User: The target is a Zn-ribbon-containing, possibly RNA-binding protein from Pseudomonadota, perhaps a single domain. Where does this nanobody sit on it?

Target: MQRRHQAIPLQQAAQESPTFSLLMGRVRESSERLQAIRSLLPAPLRAGIQPGPIEDGAWCLLVSSNAVAAKLRQLLPTLQAHLNSKGLGVASIRIKVQNR

Starting nanobody: EVQLVESGGGLVQAGGSLRLFCAASGFISSFLAVAWLRQAPGKRREWVAMIAFGGETAYADSVKDRFTISRDNAKNTVSLQMNSLKPEDTAIYFCAALSMNLDTTGKLRWHWGQGTQVTVSS

In silico complex, binder last:
Amino acid sequence: MQRRHQAIPLQQAAQESPTFSLLMGRVRESSERLQAIRSLLPAPLRAGIQPGPIEDGAWCLLVSSNAVAAKLRQLLPTLQAHLNSKGLGVASIRIKVQNR
Amino acid sequence: EVQLVESGGGLVQAGGSLRLFCAASGFISSFLAVAWLRQAPGKRREWVAMIAFGGETAYADSVKDRFTISRDNAKNTVSLQMNSLKPEDTAIYFCAALSMNLDTTGKLRWHWGQGTQVTVSS
Repeated sequence: MQRRHQAIPLQQAAQESPTFSLLMGRVRESSERLQAIRSLLPAPLRAGIQPGPIEDGAWCLLVSSNAVAAKLRQLLPTLQAHLNSKGLGVASIRIKVQNR
Repeated sequence: EVQLVESGGGLVQAGGSLRLFCAASGFISSFLAVAWLRQAPGKRREWVAMIAFGGETAYADSVKDRFTISRDNAKNTVSLQMNSLKPEDTAIYFCAALSMNLDTTGKLRWHWGQGTQVTVSS
């Protein structure tokens, strides 16, 4: 019985506190953009990318190594164009290496 | 298939502490967010705490400053430290984790554990 249309946990979080609403909103907008570009990312590269928040129009992508970062940087113009075509544009994509 | 298992529940006196753990069959770090919710008898399930991204947290007002959510990637767990427990905290506590994959309806998919009972006696 978990086939309800509504996103009950997300909607309930928005009603429960401003802090949940803010964090959930940032999670939603980041995940939507990662999902939109998934098909443009080679599978090995996807494993090394974790979405971060969007701050001041800059979408942060956390990557597992400098090698992943270098490959991702080569794709940025294509990713930006794709996001723009879907109405999910961001002012920039910031890549941050984090191997912990 | 993602599986979540909660542990650490039990019976505790008011004013006491408990630490709950949530373990996943995959890597806990691969989820966008992990949260704790609770359901008291006859009440709706409510959000308690959430951790997302690189460690950003949110708490329900009723548990703020008493509960702390944290993630231990080395042990592949998320925990909820519960201090200064009150009888009102008595509930089944559920771990939930937010997948990076959308479900068949195009929505973010939460995976749920089966819950662990916390009982706070006066």

Reply: It covers several helices and an adjoining strand. All structures and binding effects come from computer models, not measurements. Numbering is sequential along each chain, without an antibody scheme. Substitutions are in the binder, and each variant is compared with the reference, the best design so far.

User: What does p.Met50Phe/p.Glu56Trp do?

Reply: Computed binding is about level. In CDR2, Phe50 keeps target Phe20 and Leu23 but trades Met24 for Val27. Trp56 replaces a salt bridge to target Arg26 with packing. A new bridge from binder Arg44 to target Glu16 may compensate.

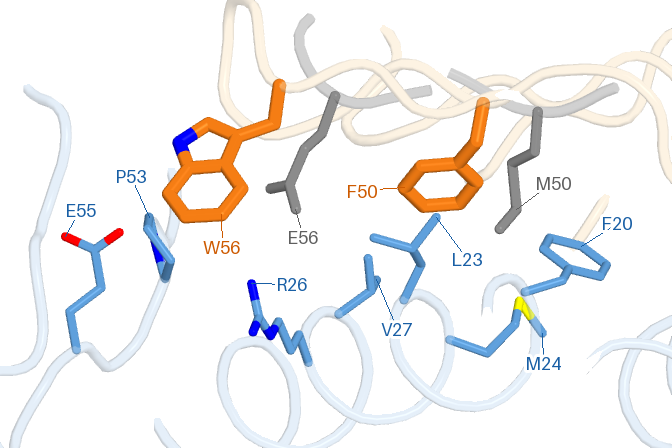
Here p.Met50Phe/p.Glu56Trp appears with old side chains gray, new ones orange, and target residues including Phe20 and Arg26 blue. Each close-up shows one of several predicted models, with close polar atoms joined by dashes; the text follows the consensus of the predictions, so the two can differ.

User: And p.Leu32His/p.Phe53Tyr?

Reply: It is predicted to bind more weakly. Phe53 lies between the target's helix at Val27 and strand at Pro51–Pro53, whereas Tyr53 finds no lasting contact. In CDR1, His32 keeps only target Val27. Added polarity may suit this largely nonpolar patch poorly.

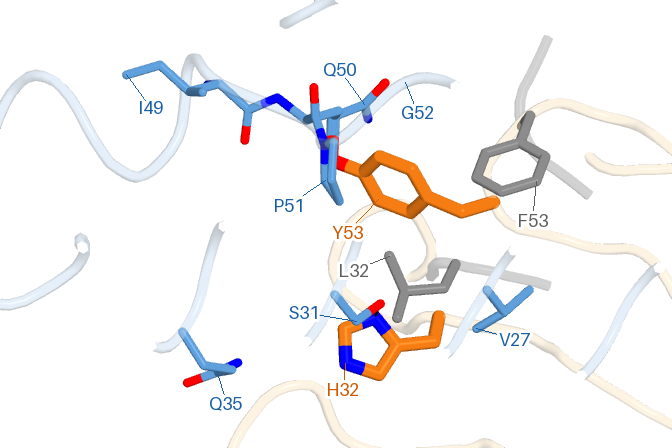
The p.Leu32His/p.Phe53Tyr pair is shown with target Val27 and Pro51.

User: What about p.Ser29Gln/p.Leu98Val?

Reply: The prediction hardly moves. Gln29 preserves a backbone hydrogen bond to target Gln50, and CDR3 residue 98 only grazes target Val27 either way.

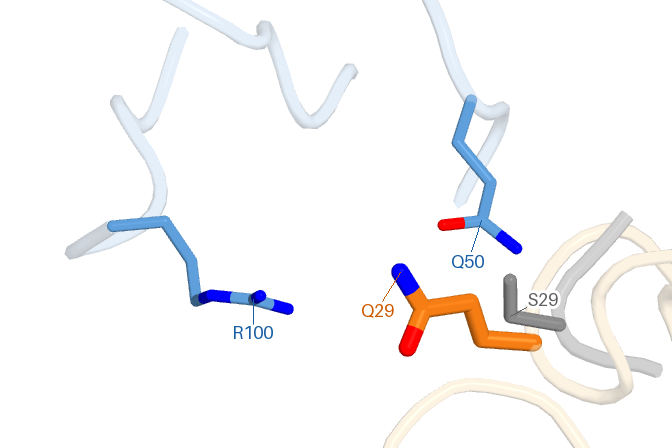
Target Gln50 and Arg100 accompany p.Ser29Gln.

User: How does p.Leu32Tyr/p.Phe53Leu fare?

Reply: Computed binding goes down sharply. Leu53 loses the ring's packing across the target's helix and strand, and Tyr32 drops target Ser31. Losing the ring plausibly matters most, though neither substitution is isolated.

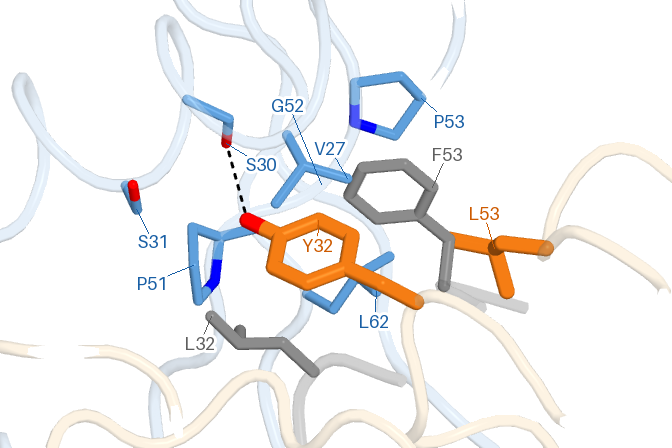
This view shows p.Leu32Tyr/p.Phe53Leu with target Val27, Pro51 and Leu62.

User: And p.Met50Ile/p.Phe53Trp?

Reply: That variant comes out behind in the prediction. Ile50 no longer reaches target Met24, while Trp53 gives up target Leu23 and Pro51. A larger ring need not fit better.

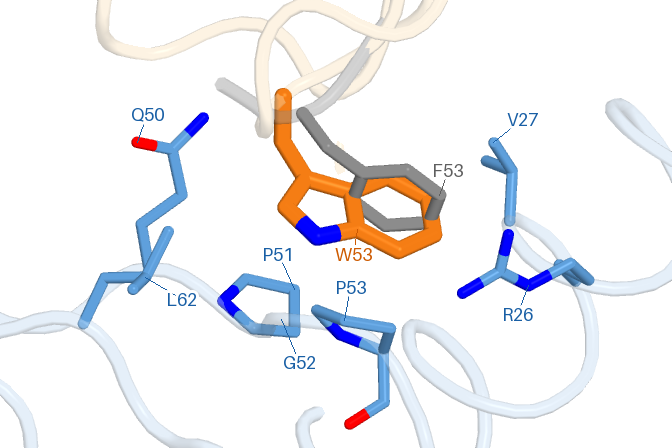
Here p.Phe53Trp appears with target Arg26, Val27 and Pro53.

User: What happens with p.Met50Asp/p.Leu102Asn?

Reply: It is computed to be strongly unfavorable. Asp50 loses target Phe20 and Met24, probably because a charge is costly against that hydrophobic surface. In CDR3, Asn102 lacks leucine's packing against target Gln35.

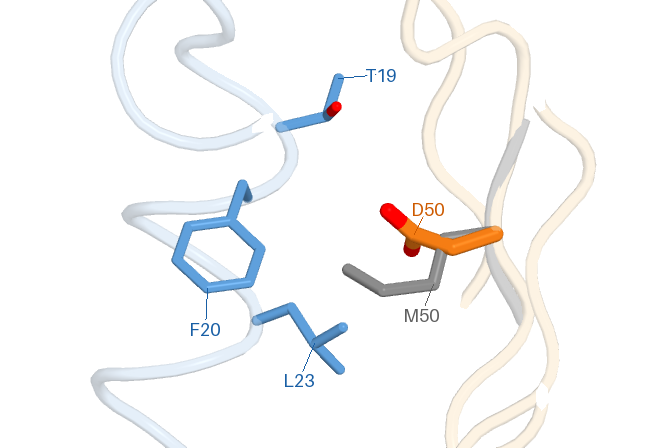
With the old binder overlaid on the new pose, p.Met50Asp appears with target Phe20 and Leu23.

User: What about p.Glu56Asp/p.Ala58Gly?

Reply: It is predicted to bind more tightly and becomes the reference. The shorter Asp56 keeps the salt bridge to target Arg26, while Gly58 gives up packing against target Thr19 and Phe20. The pose shifts, bringing framework Leu37, Arg45 and Trp47 against target Leu10, Pro9 and Ser17, respectively. Smaller side chains may let the framework settle closer, although some CDR3 contacts disappear.

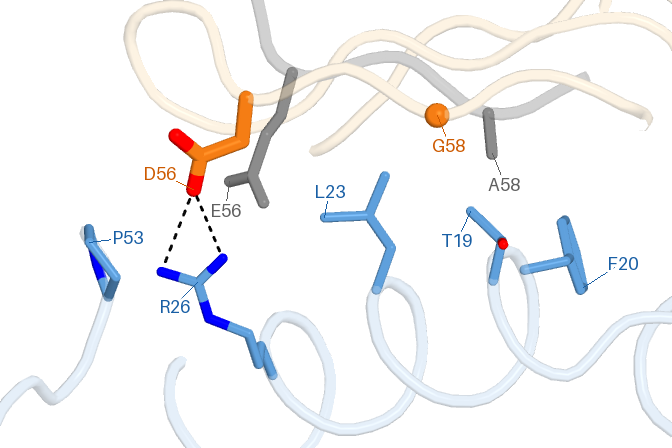
Target Thr19, Phe20 and Arg26 accompany p.Glu56Asp/p.Ala58Gly.

User: And p.Met50Val/p.Gly54Tyr?

Reply: It is inferior by the score. Val50 falls short of target Met24. Tyr54 gains target Gly52 and Pro53 but may displace binder Phe53, which leaves target Arg26 and Val27.

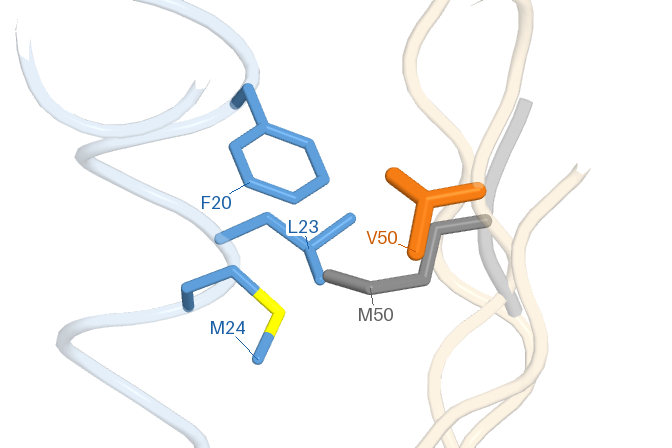
This view shows p.Met50Val with target Phe20, Leu23 and Met24.

User: How does p.Thr105Glu/p.Trp110Tyr fare?

Reply: Computed binding goes down. In CDR3, Trp110 spans target Leu10 and Met24, whereas the smaller tyrosine reaches only Leu10. Binder residue 105 has no persistent contact in either form, so its share is unclear.

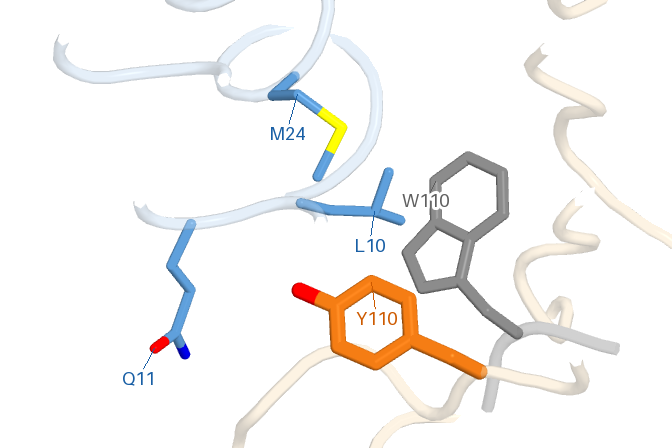
Here p.Trp110Tyr appears with target Leu10 and Met24.

User: What does p.Ser29Met/p.Met50Ile do?

Reply: It comes out far behind in the prediction, with a different pose. Met29 loses the backbone hydrogen bond to target Gln50, and Ile50 again misses target Met24. These local losses may not explain the whole drop.

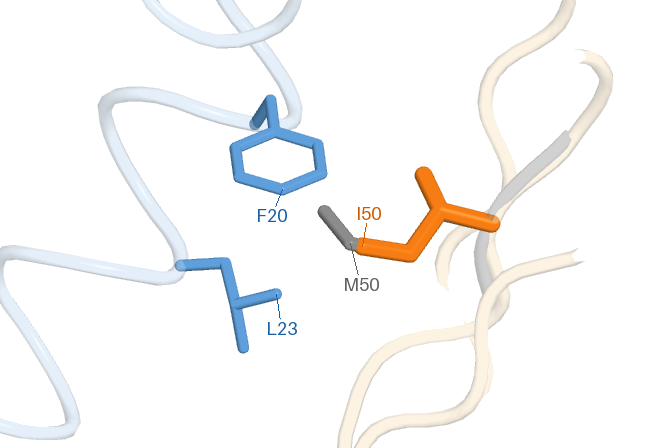
Target Phe20 and Leu23 accompany p.Met50Ile, with the old binder overlaid on the new pose.

User: And p.Ser29His/p.Met100Phe?

Reply: The score is essentially tied. His29 loses the backbone bond to target Gln50, but CDR3's Phe100 forms one there in place of its bond to target Gln35, and adds packing against target Ser31. Gains and losses seem to cancel.

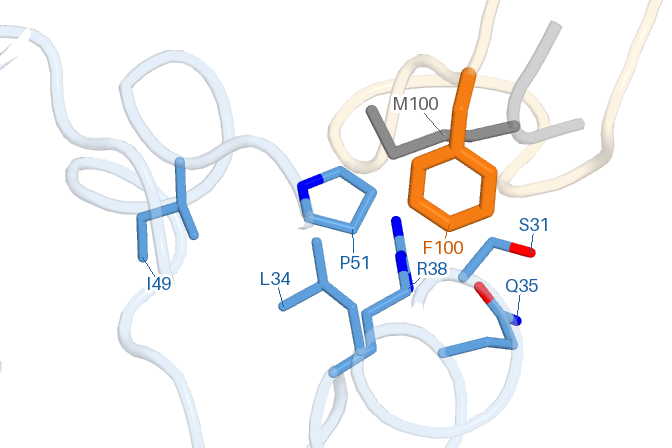
This view shows p.Met100Phe with target Ser31, Leu34 and Pro51.

User: What about p.Ala52Ile/p.Trp110Phe?

Reply: Computed binding goes up, and both substitutions carry forward. Ala52 touches only target Leu23, while Ile52 also reaches Arg26 and Val27, plausibly filling spare room along that helix. Phe110 keeps target Leu10 and exchanges Met24 for Pro9. As the pose shifts, binder Leu102 gains target Leu34 and a backbone bond to Arg38.

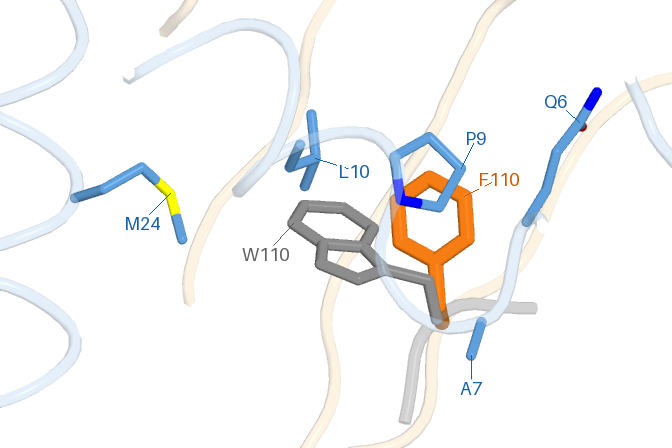
Here p.Trp110Phe appears with target Pro9, Leu10 and Met24.

User: And p.Asp103Ala/p.Phe110Trp?

Reply: This variant is superior by the score and becomes the reference. Restored Trp110 regains target Met24, and framework Leu37 and Trp112 join it around target Leu10. Ala103 still meets target Ala47, now without a charge. Either substitution could be responsible.

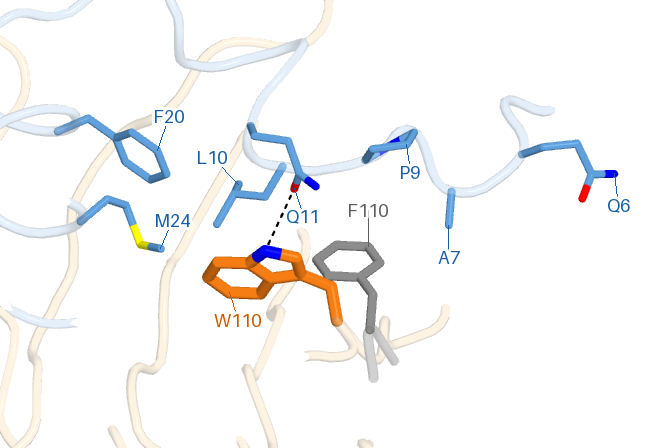
Target Leu10 and Met24 accompany p.Phe110Trp.

User: What happens with p.Ser30Tyr/p.Ile52Phe?

Reply: It is predicted to bind much more weakly. Phe52 leaves target Arg26 and spreads onto Phe20 and Met24, while binder Met50 loses target Leu23 and Met24, suggesting that the ring crowds its neighbor. Tyr30 adds contacts with target Gln50 and Gln98, but new contacts alone guarantee nothing.

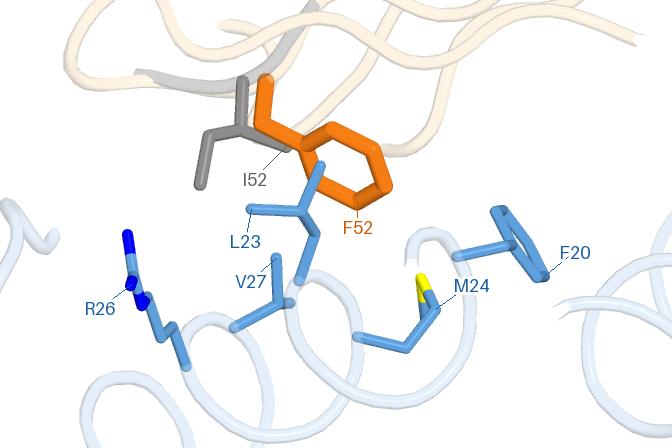
This view shows p.Ile52Phe with target Phe20, Leu23 and Met24.

User: How does p.Ile52Leu/p.Leu102Ala fare?

Reply: The pair is computed to be unfavorable. Leu52 keeps the same partners, although binder Phe53 loses target Val27 and Pro51. Ala102 gains backbone hydrogen bonds but sheds packing against target Arg38 and Ile49. Thinner packing in either place could account for the result.

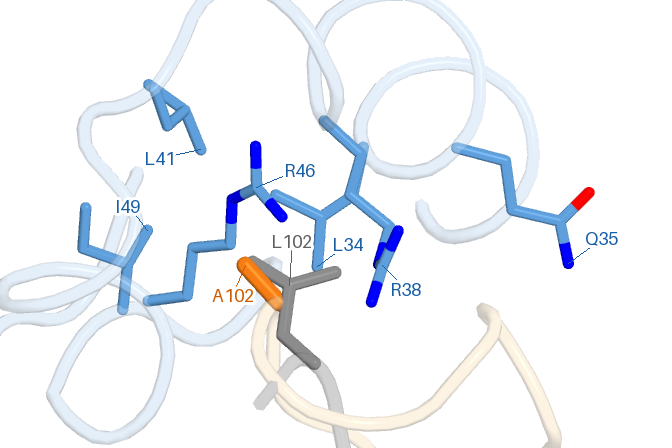
Here p.Leu102Ala appears with target Leu34, Arg38 and Ile49.

User: And p.Phe27Ile/p.Leu102Asn?

Reply: Predicted binding is about unchanged, so the reference stays. CDR1 residue 27 still rests against target Arg100. Asn102 stops packing against target Ile49 but adds hydrogen bonds to target Arg38 and the backbone of Arg46 and Ile49, which may repay the loss.

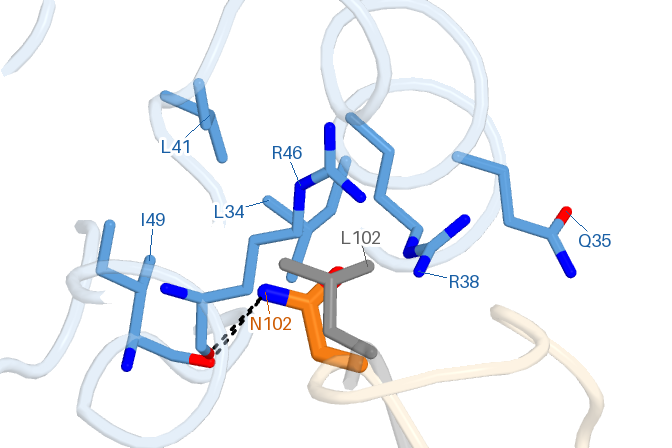
Target Arg38, Arg46 and Ile49 accompany p.Leu102Asn.

User: What about p.Ile52Met/p.Leu102Ile?

Reply: It comes out behind in the prediction. Met52 retains the same partners, but Ile102 loses target Ile49 and the backbone bond to Arg38, perhaps because it branches differently. Binder Asp56 also ends up near target Glu55, where like charges may repel.

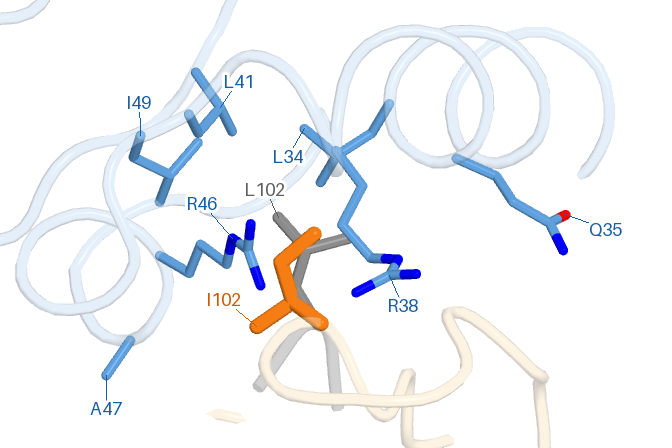
This view shows p.Leu102Ile with target Leu34, Arg38 and Ile49.

User: Which design ranks highest overall?

Reply: The one carrying p.Ala52Ile/p.Glu56Asp/p.Ala58Gly/p.Asp103Ala, which is predicted to bind far more tightly than the start and has a confidently modelled interface.

Its sequence: EVQLVESGGGLVQAGGSLRLFCAASGFISSFLAVAWLRQAPGKRREWVAMIIFGGDTGYADSVKDRFTISRDNAKNTVSLQMNSLKPEDTAIYFCAALSMNLATTGKLRWHWGQGTQVTVSS

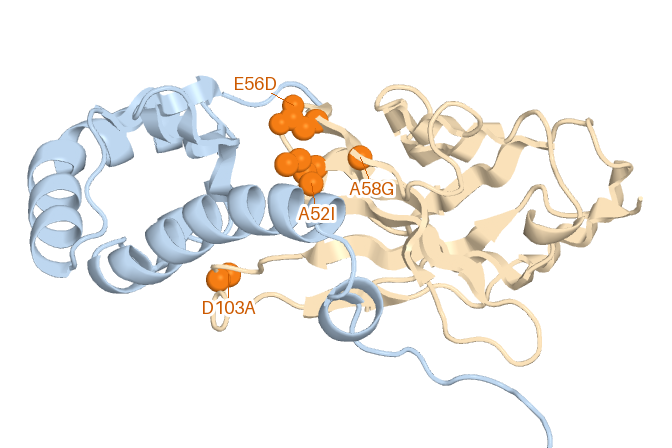
The whole complex shows the target in pale blue, the binder in pale orange, and side chains differing from the start as orange spheres.

User: What does this target want from a binder?

Reply: The predictions favor closely fitted hydrophobic side chains along the target helix from Phe20 to Val27: long, flexible Met50, medium-sized Ile52, and Phe53 reaching across to the strand. Beside them, they favor a short acid at binder position 56, paired with target Arg26, together with glycine at binder position 58.

On one flank, the binder's broad Trp110 spans target Leu10 and Met24, with framework Leu37, Trp47 and Trp112 extending the packing. On the other, binder Met100 and Leu102 cover target Leu34, and CDR3 makes backbone hydrogen bonds to target Gln35 and Arg38. In that pose, binder position 102 also appears to accept a hydrogen-bonding asparagine.

The predictions argue against giving the binder a charged or shorter side chain at 50, an aromatic ring at 52, or tyrosine, leucine or tryptophan at 53. Because the substitutions come in pairs, each single-position preference remains an inference.